Researcher: A cysteine on a helix marks this site on an HTH IS21-type domain-containing protein from Actinomycetota. The binder is a nanobody, and both chains are numbered sequentially.

Target: MELYQSIRNAVSKEGLSIRATAKEFKVHRREVRRALASAIPPERKTTIKMRPKLGPYESTIRAWLTEDLKVPKKQRHTATRIWQRLVDECGADVSVSAVRVMVRELRS

Starting binder: DVQLQESGGGLVQAGGSLRLSCAASGSVSSLNVMGWWRQAPGKEREFVARIDNYGDIKLADSVKGRFTISIDSAENTLALQMNRLKPEDTAVYYCFALRGTIYWGQGTQVTVSS

Here is the predicted structure of the unmutated complex.
């Protein structure tokens, strides 16, 4: 399920306010409003580009996920592990939620 | 591939300054992040500073106000200006660069005498 659909579900099915949904998904309120206004989900690449703090690390995340294909599934990175490596090895200042979204998009 | 060469290390008295440089060569287009780590004897590597291709800077709390990071994109040279050095800053300083893969320099020794 794409991020915009998850945001729409939080508002429509779970009854969260725009403010609460923005907090839950760690996005700006205008992004929540954009999701509610859109009938067509954005492309996965477009969603990734809307997170500029993570942009410098996208190619590294792709490389790590590609390396994962060479090992058994139990040894592959979780999104949280990728986030930890970005912070610990690369000095990234990014949220784990943003990394989870990008990893989900890159794996699909 | 990217090759990183550090320079500028040495021995300095406490309170003094040093400027480290890291020259990047090889396939240097699209370097997304460059920065510095350090490792003191018997300790784990410690993040020092990085700058990304948007110009965003992060410094470790232990060096804020004393260290400045910059990049000369025309020469692909990263610099670390280290002021008001303390004995606790003694370490091997490693340059790193991110282009899909993390590239590391060989390290340069910085020694701060009290």
């Amino acid at each position: 399920m794409e991020l915009y659909q998850s945001i729409r579900n939080a508002v429509s099915k779970e009854g969260l306010s725009i403010r609460a949904t923005a907090k839950e998904f760690k996005v700006h309120r205008r992004e929540v409003r954009r999701a509610l206004a859109s009938a067509i989900p954005p492309e996965r690449k477009t969603t990734i580009k809307m997170r500029p703090k993570l942009g410098p690390y996208e190619s590294t995340i792709r490389a790590w996920l590609t390396e994962d294909l060479k090992v058994p599934k139990k040894q592959r990175h979780t999104a949280t592990r990728i986030w930890q490596r970005l912070v610990d090895e690369c000095g990234a200042d990014v949220s784990v939620s943003a990394v989870r979204v990008m990893v989900r998009e890159l794996r699909s | 591939d990217v090759q990183l060469q550090e320079s500028g290390g040495g021995l300095v008295q406490a309170g003094g300054s040093l400027r480290l440089s890291c020259a990047a060569s090889g396939s240097v287009s699209s370097l997304n992040v460059m920065g510095w780590w350090r490792q003191a004897p018997g300790k784990e590597r410690e993040f020092v500073a990085r700058i990304d291709n948007y110009g965003d800077i992060k410094l470790a709390d232990s060096v804020k106000g004393r260290f400045t990071i910059s990049i000369d994109s025309a020469e692909n040279t990263l610099a670390l200006q280290m002021n008001r050095l303390k004995p606790e800053d003694t370490a091997v300083y490693y340059c790193f660069a991110l282009r899909g893969t993390i590239y590391w320099g060989q390290g340069t020794q910085v020694t701060v005498s009290s």

Modeller: Nothing here has been made or assayed; all structures and binding effects are predictions.

Researcher: The binder's Arg50, in CDR2, rests on target Gly91 and hydrogen-bonds to its backbone. Should p.Arg50Tyr bind worse than the parent sequence?

Modeller: Yes, it is predicted to bind worse, with no reliable pose. Tyrosine probably cannot reproduce arginine's flexible reach to that backbone.

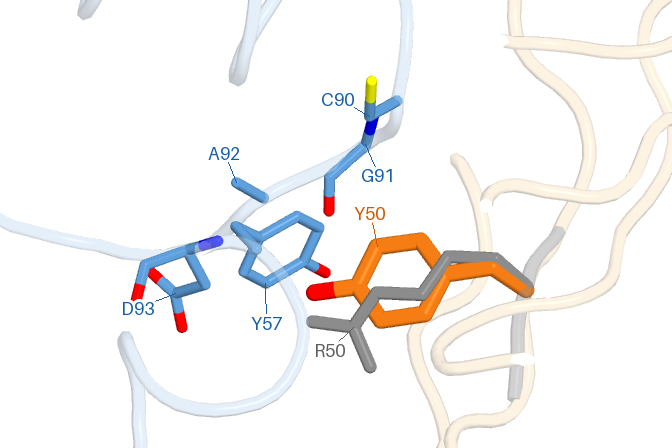
The p.Arg50Tyr swap overlaid on the parent pose near target Gly91, with the old side chain gray, the new orange and target residues blue. These views use one predicted model apiece and draw its polar contacts as dashes; some don't hold up in repeat predictions, and the text doesn't count them.

Researcher: Binder Ile57, in CDR2, has no lasting target contact. Does p.Ile57Thr bind more tightly?

Modeller: No, predicted binding is essentially unchanged. Threonine makes no lasting contact either, so the parent stays.

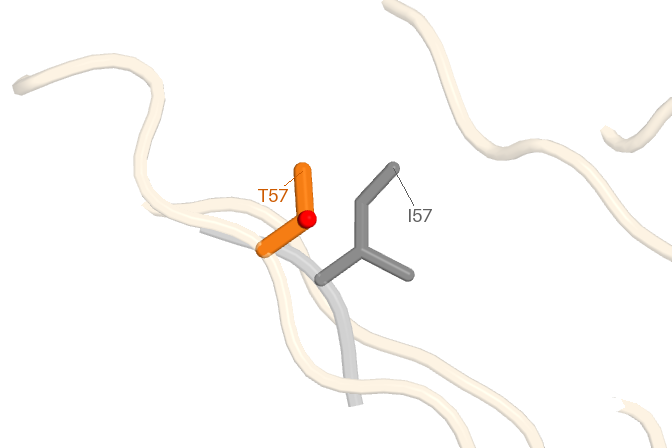
The p.Ile57Thr swap, with no target residue close enough to draw.

Researcher: In CDR3, Leu98 lies against target Tyr57, Thr60 and Cys90. Would you expect p.Leu98Ile to destabilise the complex?

Modeller: Yes, it is likely destabilised, and no dependable pose emerges. Isoleucine is also hydrophobic but branches nearer the backbone, which may spoil the fit.

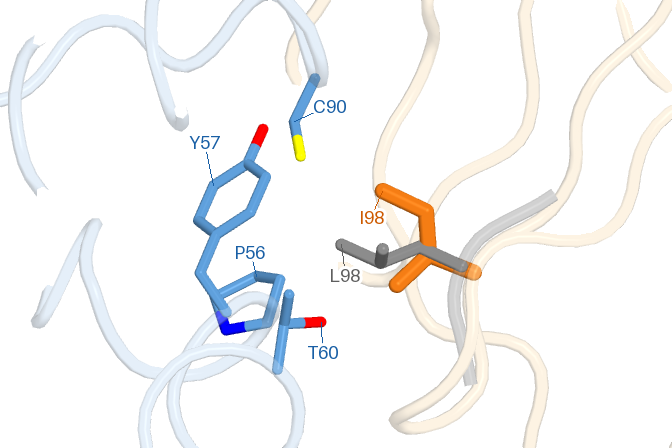
The p.Leu98Ile swap beside target Tyr57, Thr60 and Cys90.

Researcher: In CDR2, Asp52 sits against target Pro56, while Lys58 grazes target Gly91, Ala92 and Asp93. Is p.Asp52Leu + p.Lys58Phe worth pursuing?

Modeller: No, it is expected to bind worse, and its placement is uncertain. Two charged side chains become bulky hydrophobic ones, and either could be responsible.

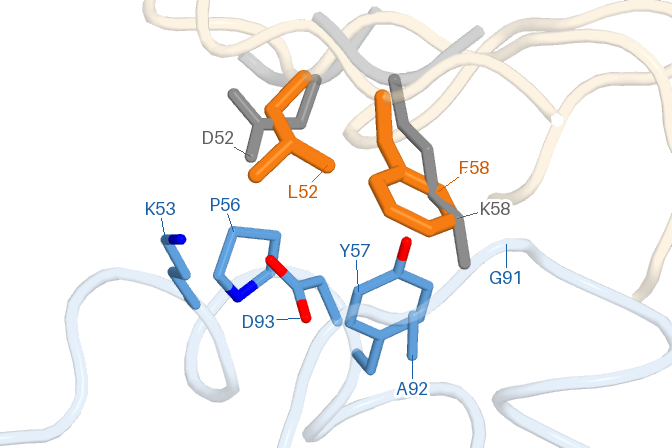
The p.Asp52Leu + p.Lys58Phe swaps near target Pro56, Gly91, Ala92 and Asp93.

Researcher: CDR3's Ile102 touches target Cys90. How would you describe the impact of p.Ile102Val?

Modeller: Negligible, most likely, so the parent stays. The shorter valine only brushes Cys90, suggesting that this contact contributes little.

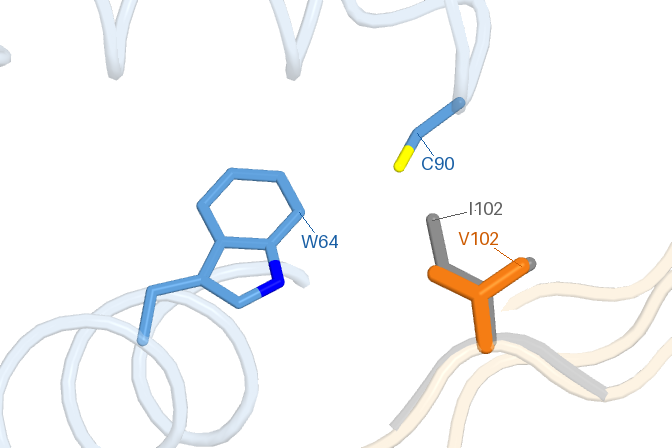
The p.Ile102Val swap near target Trp64 and Cys90, with the old binder overlaid on the new pose.

Researcher: Asn53, in CDR2, just reaches target Pro56. Is it correct that p.Asn53Lys outperforms the parent sequence?

Modeller: Correct, it is predicted to bind better and becomes the parent. Lysine also only grazes Pro56, so the contacts leave the gain unexplained.

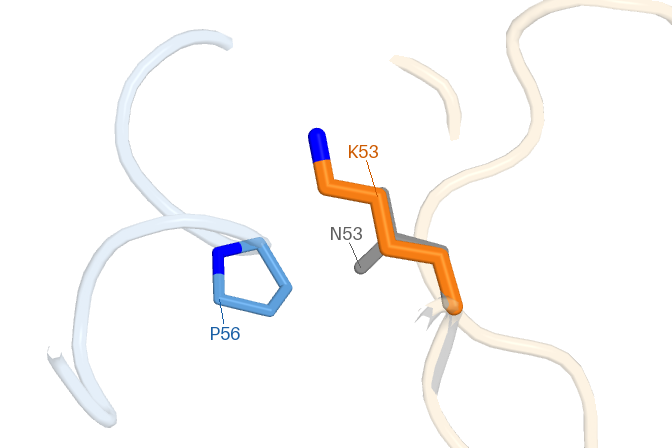
The p.Asn53Lys swap beside target Pro56.

Researcher: Binder Arg50 bonds to the backbone of target Gly91, and binder Asp52 meets target Pro56. Should p.Arg50Val + p.Asp52Ile bind worse than this parent?

Modeller: Yes, far worse in the predictions, with no credible pose. Valine cannot supply arginine's hydrogen bond, a plausible cause, though the isoleucine may contribute.

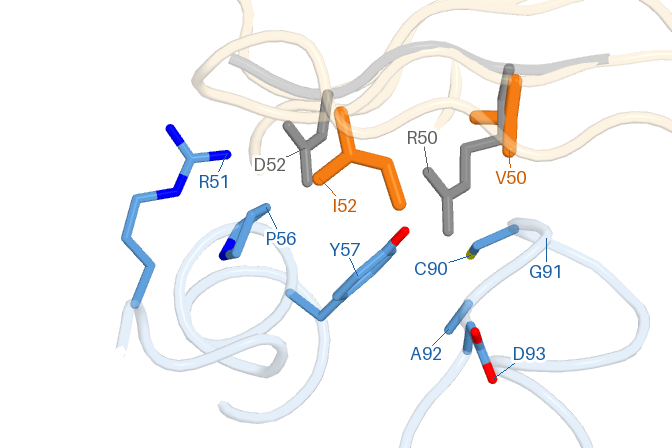
The p.Arg50Val + p.Asp52Ile swaps overlaid on the parent pose near target Pro56 and Gly91.

Researcher: In CDR2, Tyr54 leans on target Pro56 and Asp56 skims target Arg51. The backbone of CDR3's Gly100 hydrogen-bonds to target Ser59 and Thr60. Does p.Tyr54Arg + p.Asp56Leu + p.Gly100Ile bind more tightly?

Modeller: No, predicted binding is weaker and the pose is unresolved. Losing an aromatic ring, removing a negative charge or crowding the glycine's close approach could each explain it.

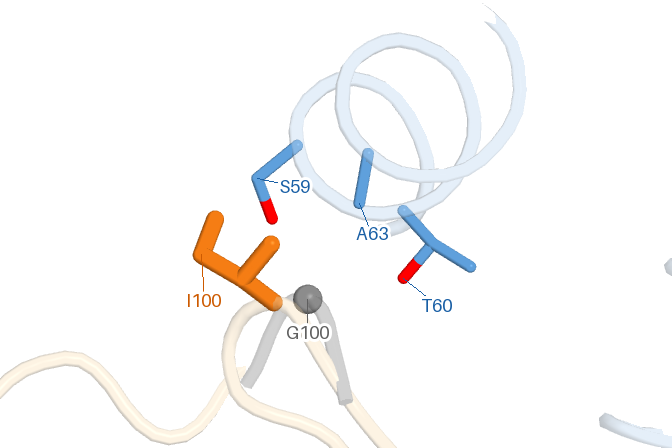
The p.Gly100Ile swap overlaid on the parent pose near target Ser59, Thr60 and Ala63.

Researcher: Binder Lys58 lightly touches target Gly91 and Ala92. Would p.Lys58Arg destabilise the complex?

Modeller: Yes, it is likely greatly destabilised, with no trustworthy pose. The charge is preserved, so arginine's broader tip may fit poorly against this loop, though such light contacts hardly explain so large a loss.

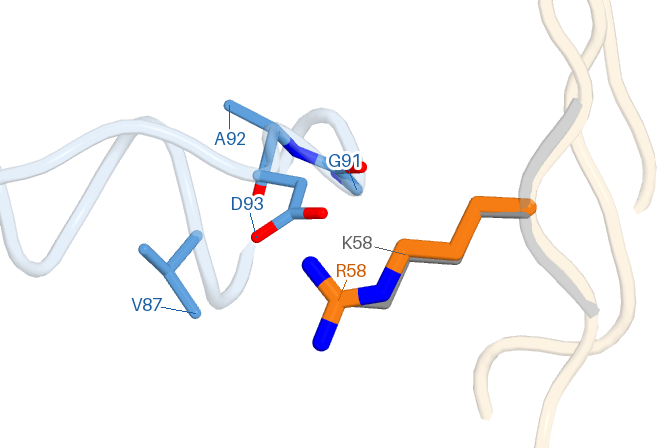
The p.Lys58Arg swap overlaid on the parent pose near target Gly91, Ala92 and Asp93.

Researcher: In CDR1, Ser29 has no stable contact, while Asn32 touches target Pro56 and hydrogen-bonds to target Ser59. Is p.Ser29Leu + p.Asn32Asp worth pursuing?

Modeller: Yes, it is expected to bind better, and both swaps carry forward. Leu29 makes no stable contact, Asp32 keeps both interactions, and binder Gly100 loses its bond to target Thr60. Aspartate may accept Ser59's hydrogen bond more strongly, but neither swap can be credited alone.

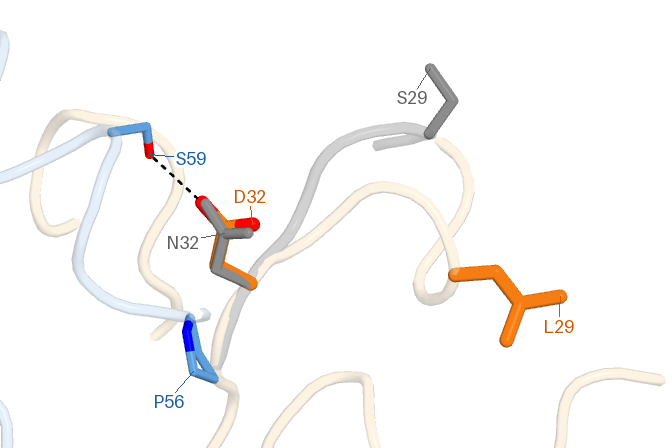
The p.Ser29Leu + p.Asn32Asp candidate near target Pro56 and Ser59, with the old binder overlaid on the new pose.

Researcher: Binder Asp52 still rests on target Pro56. What is the impact of p.Asp52Thr?

Modeller: Strongly positive, most likely, making this the parent. Threonine keeps the Pro56 contact, binder Tyr54 gains one with target Pro52, and binder Asp56 now meets target Lys53 in a salt bridge. A small, uncharged side chain probably suits the nonpolar proline ring and lets CDR2 settle.

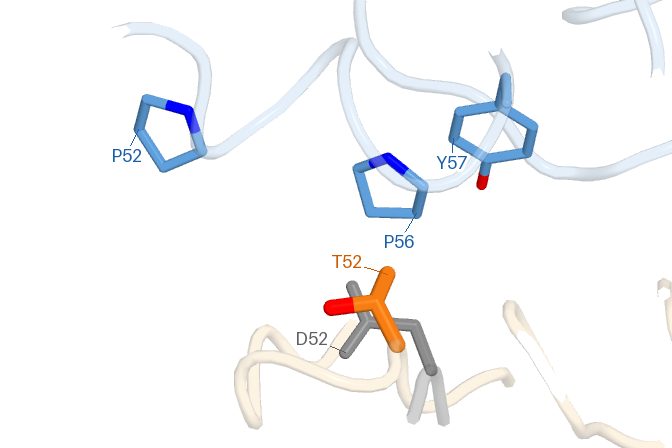
The p.Asp52Thr swap beside target Pro52, Pro56 and Tyr57.

Researcher: Binder Tyr54 now contacts target Ile48, Pro52 and Pro56, Asp56 pairs with target Lys53, and Gly100's backbone bonds to target Ser59. Does p.Tyr54Ser + p.Asp56Asn + p.Gly100Leu outperform the parent?

Modeller: No, it is predicted to underperform badly, without a settled pose. Serine lacks the ring for covering prolines, asparagine cannot form a salt bridge, and leucine may crowd the helix. Their shares cannot be separated.

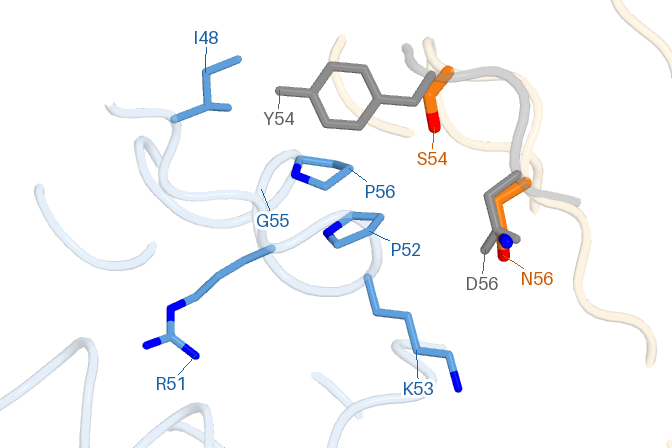
The p.Tyr54Ser and p.Asp56Asn swaps near target Ile48, Pro52, Lys53 and Pro56.

Researcher: Binder Asp32 touches target Pro56, and both it and Gly100's backbone hydrogen-bond to target Ser59. Should p.Asp32Glu + p.Gly100Ser bind worse?

Modeller: Yes, predicted binding is far worse. The pose shifts and both bonds to Ser59 disappear. Glu32 still touches Pro56, while Ser100 only skims target Ser59, Thr60 and Ala63. Glutamate may overreach, or serine may push CDR3 away.

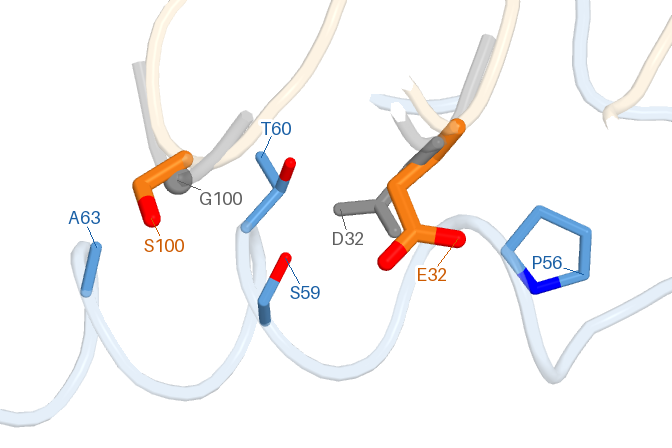
The p.Asp32Glu + p.Gly100Ser swaps near target Pro56, Ser59, Thr60 and Ala63.

Researcher: In CDR1, Val28 has no persistent contact and Val33 meets target Tyr57. CDR3's Leu98 touches that tyrosine and target Cys90. Does p.Val28Ile + p.Val33Leu + p.Leu98Phe bind more tightly?

Modeller: No, modelled binding is much weaker, and no convincing pose appears. Enlarging two neighbours of Tyr57 may overfill the space, though no swap is isolated.

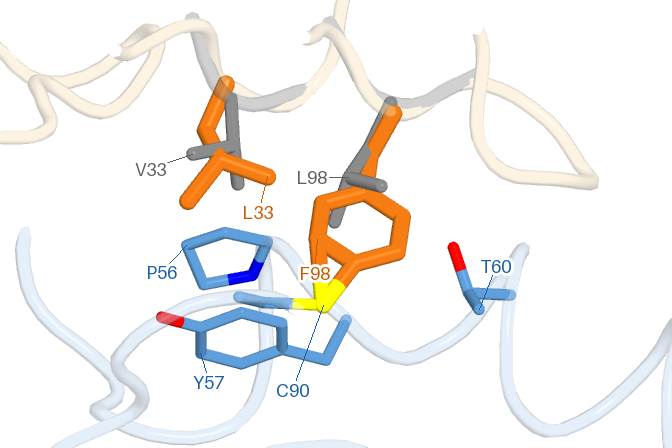
The p.Val33Leu and p.Leu98Phe swaps near target Tyr57, Thr60 and Cys90.

Researcher: Binder Val28 lacks a persistent contact, while CDR3's Phe96 and Ile102 both touch target Cys90. Would p.Val28Ile + p.Phe96Trp + p.Ile102Ser destabilise the complex?

Modeller: No, it is likely stabilised, and all three swaps join the parent. Trp96 lies against Cys90, while Ile28 and Ser102 make no lasting contact. Binder Gly100 regains its bond to target Thr60, although Asp32 loses target Pro56 and framework Trp37 loses target Asp88. The larger ring may cover the cysteine better, but the gain belongs to the combination.

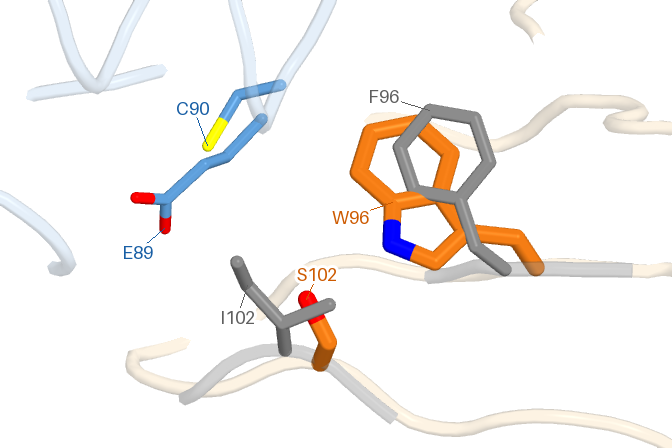
The p.Phe96Trp and p.Ile102Ser swaps beside target Glu89 and Cys90.

Researcher: Arg99, in CDR3, brushes target Ser59. Is p.Arg99Gln worth pursuing?

Modeller: Not for binding, which is predicted to stay about the same, so the parent stays. Glutamine also brushes Ser59, and binder Asp32 touches target Pro56 again. The positive charge seems dispensable.

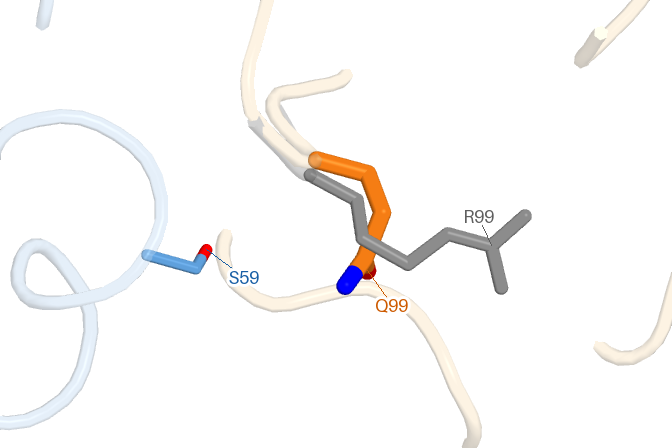
The p.Arg99Gln swap beside target Ser59.

Researcher: Which design is best overall?

Modeller: The one carrying p.Val28Ile + p.Ser29Leu + p.Asn32Asp + p.Asp52Thr + p.Asn53Lys + p.Phe96Trp + p.Ile102Ser. It is predicted to bind far better than the start, with a confidently modelled interface.

Final binder: DVQLQESGGGLVQAGGSLRLSCAASGSILSLDVMGWWRQAPGKEREFVARITKYGDIKLADSVKGRFTISIDSAENTLALQMNRLKPEDTAVYYCWALRGTSYWGQGTQVTVSS

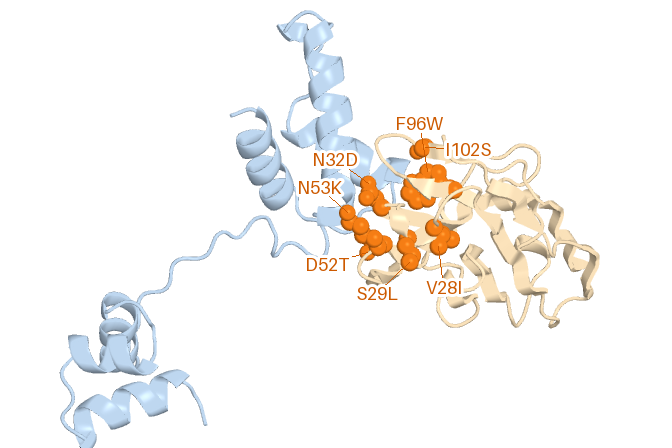
The final complex, with the target pale blue, the binder pale orange and side chains that differ from the start as orange spheres.

Researcher: What does this target want from a binder?

Modeller: The predictions favor close-fitting hydrophobic side chains around target Tyr57 and Cys90, here Val33, Trp96 and Leu98, with framework Trp37 and Phe47 against target Glu89 and Gly91. Around the target's prolines, they favor small, neutral Thr52 and aromatic Tyr54, with binder Lys53 alongside.

Polar contacts surround that core. Binder Arg50 hydrogen-bonds to target Tyr57 and the Gly91 backbone, Lys58 bonds to the backbone of target Ala92, and Asp56 pairs with target Lys53. Binder Asp32 bonds to target Ser59, and Gly100's backbone to both Ser59 and Thr60.

Binder positions 57, 99 and 102 appear tolerant. The predictions discourage replacing Arg50, Lys58 or Leu98, even with a close relative at the latter two. Adding a side chain at Gly100, removing Tyr54's ring or Asp56's charge, and putting a larger hydrophobic residue at 52 also look unfavorable, though that evidence comes only from combined swaps.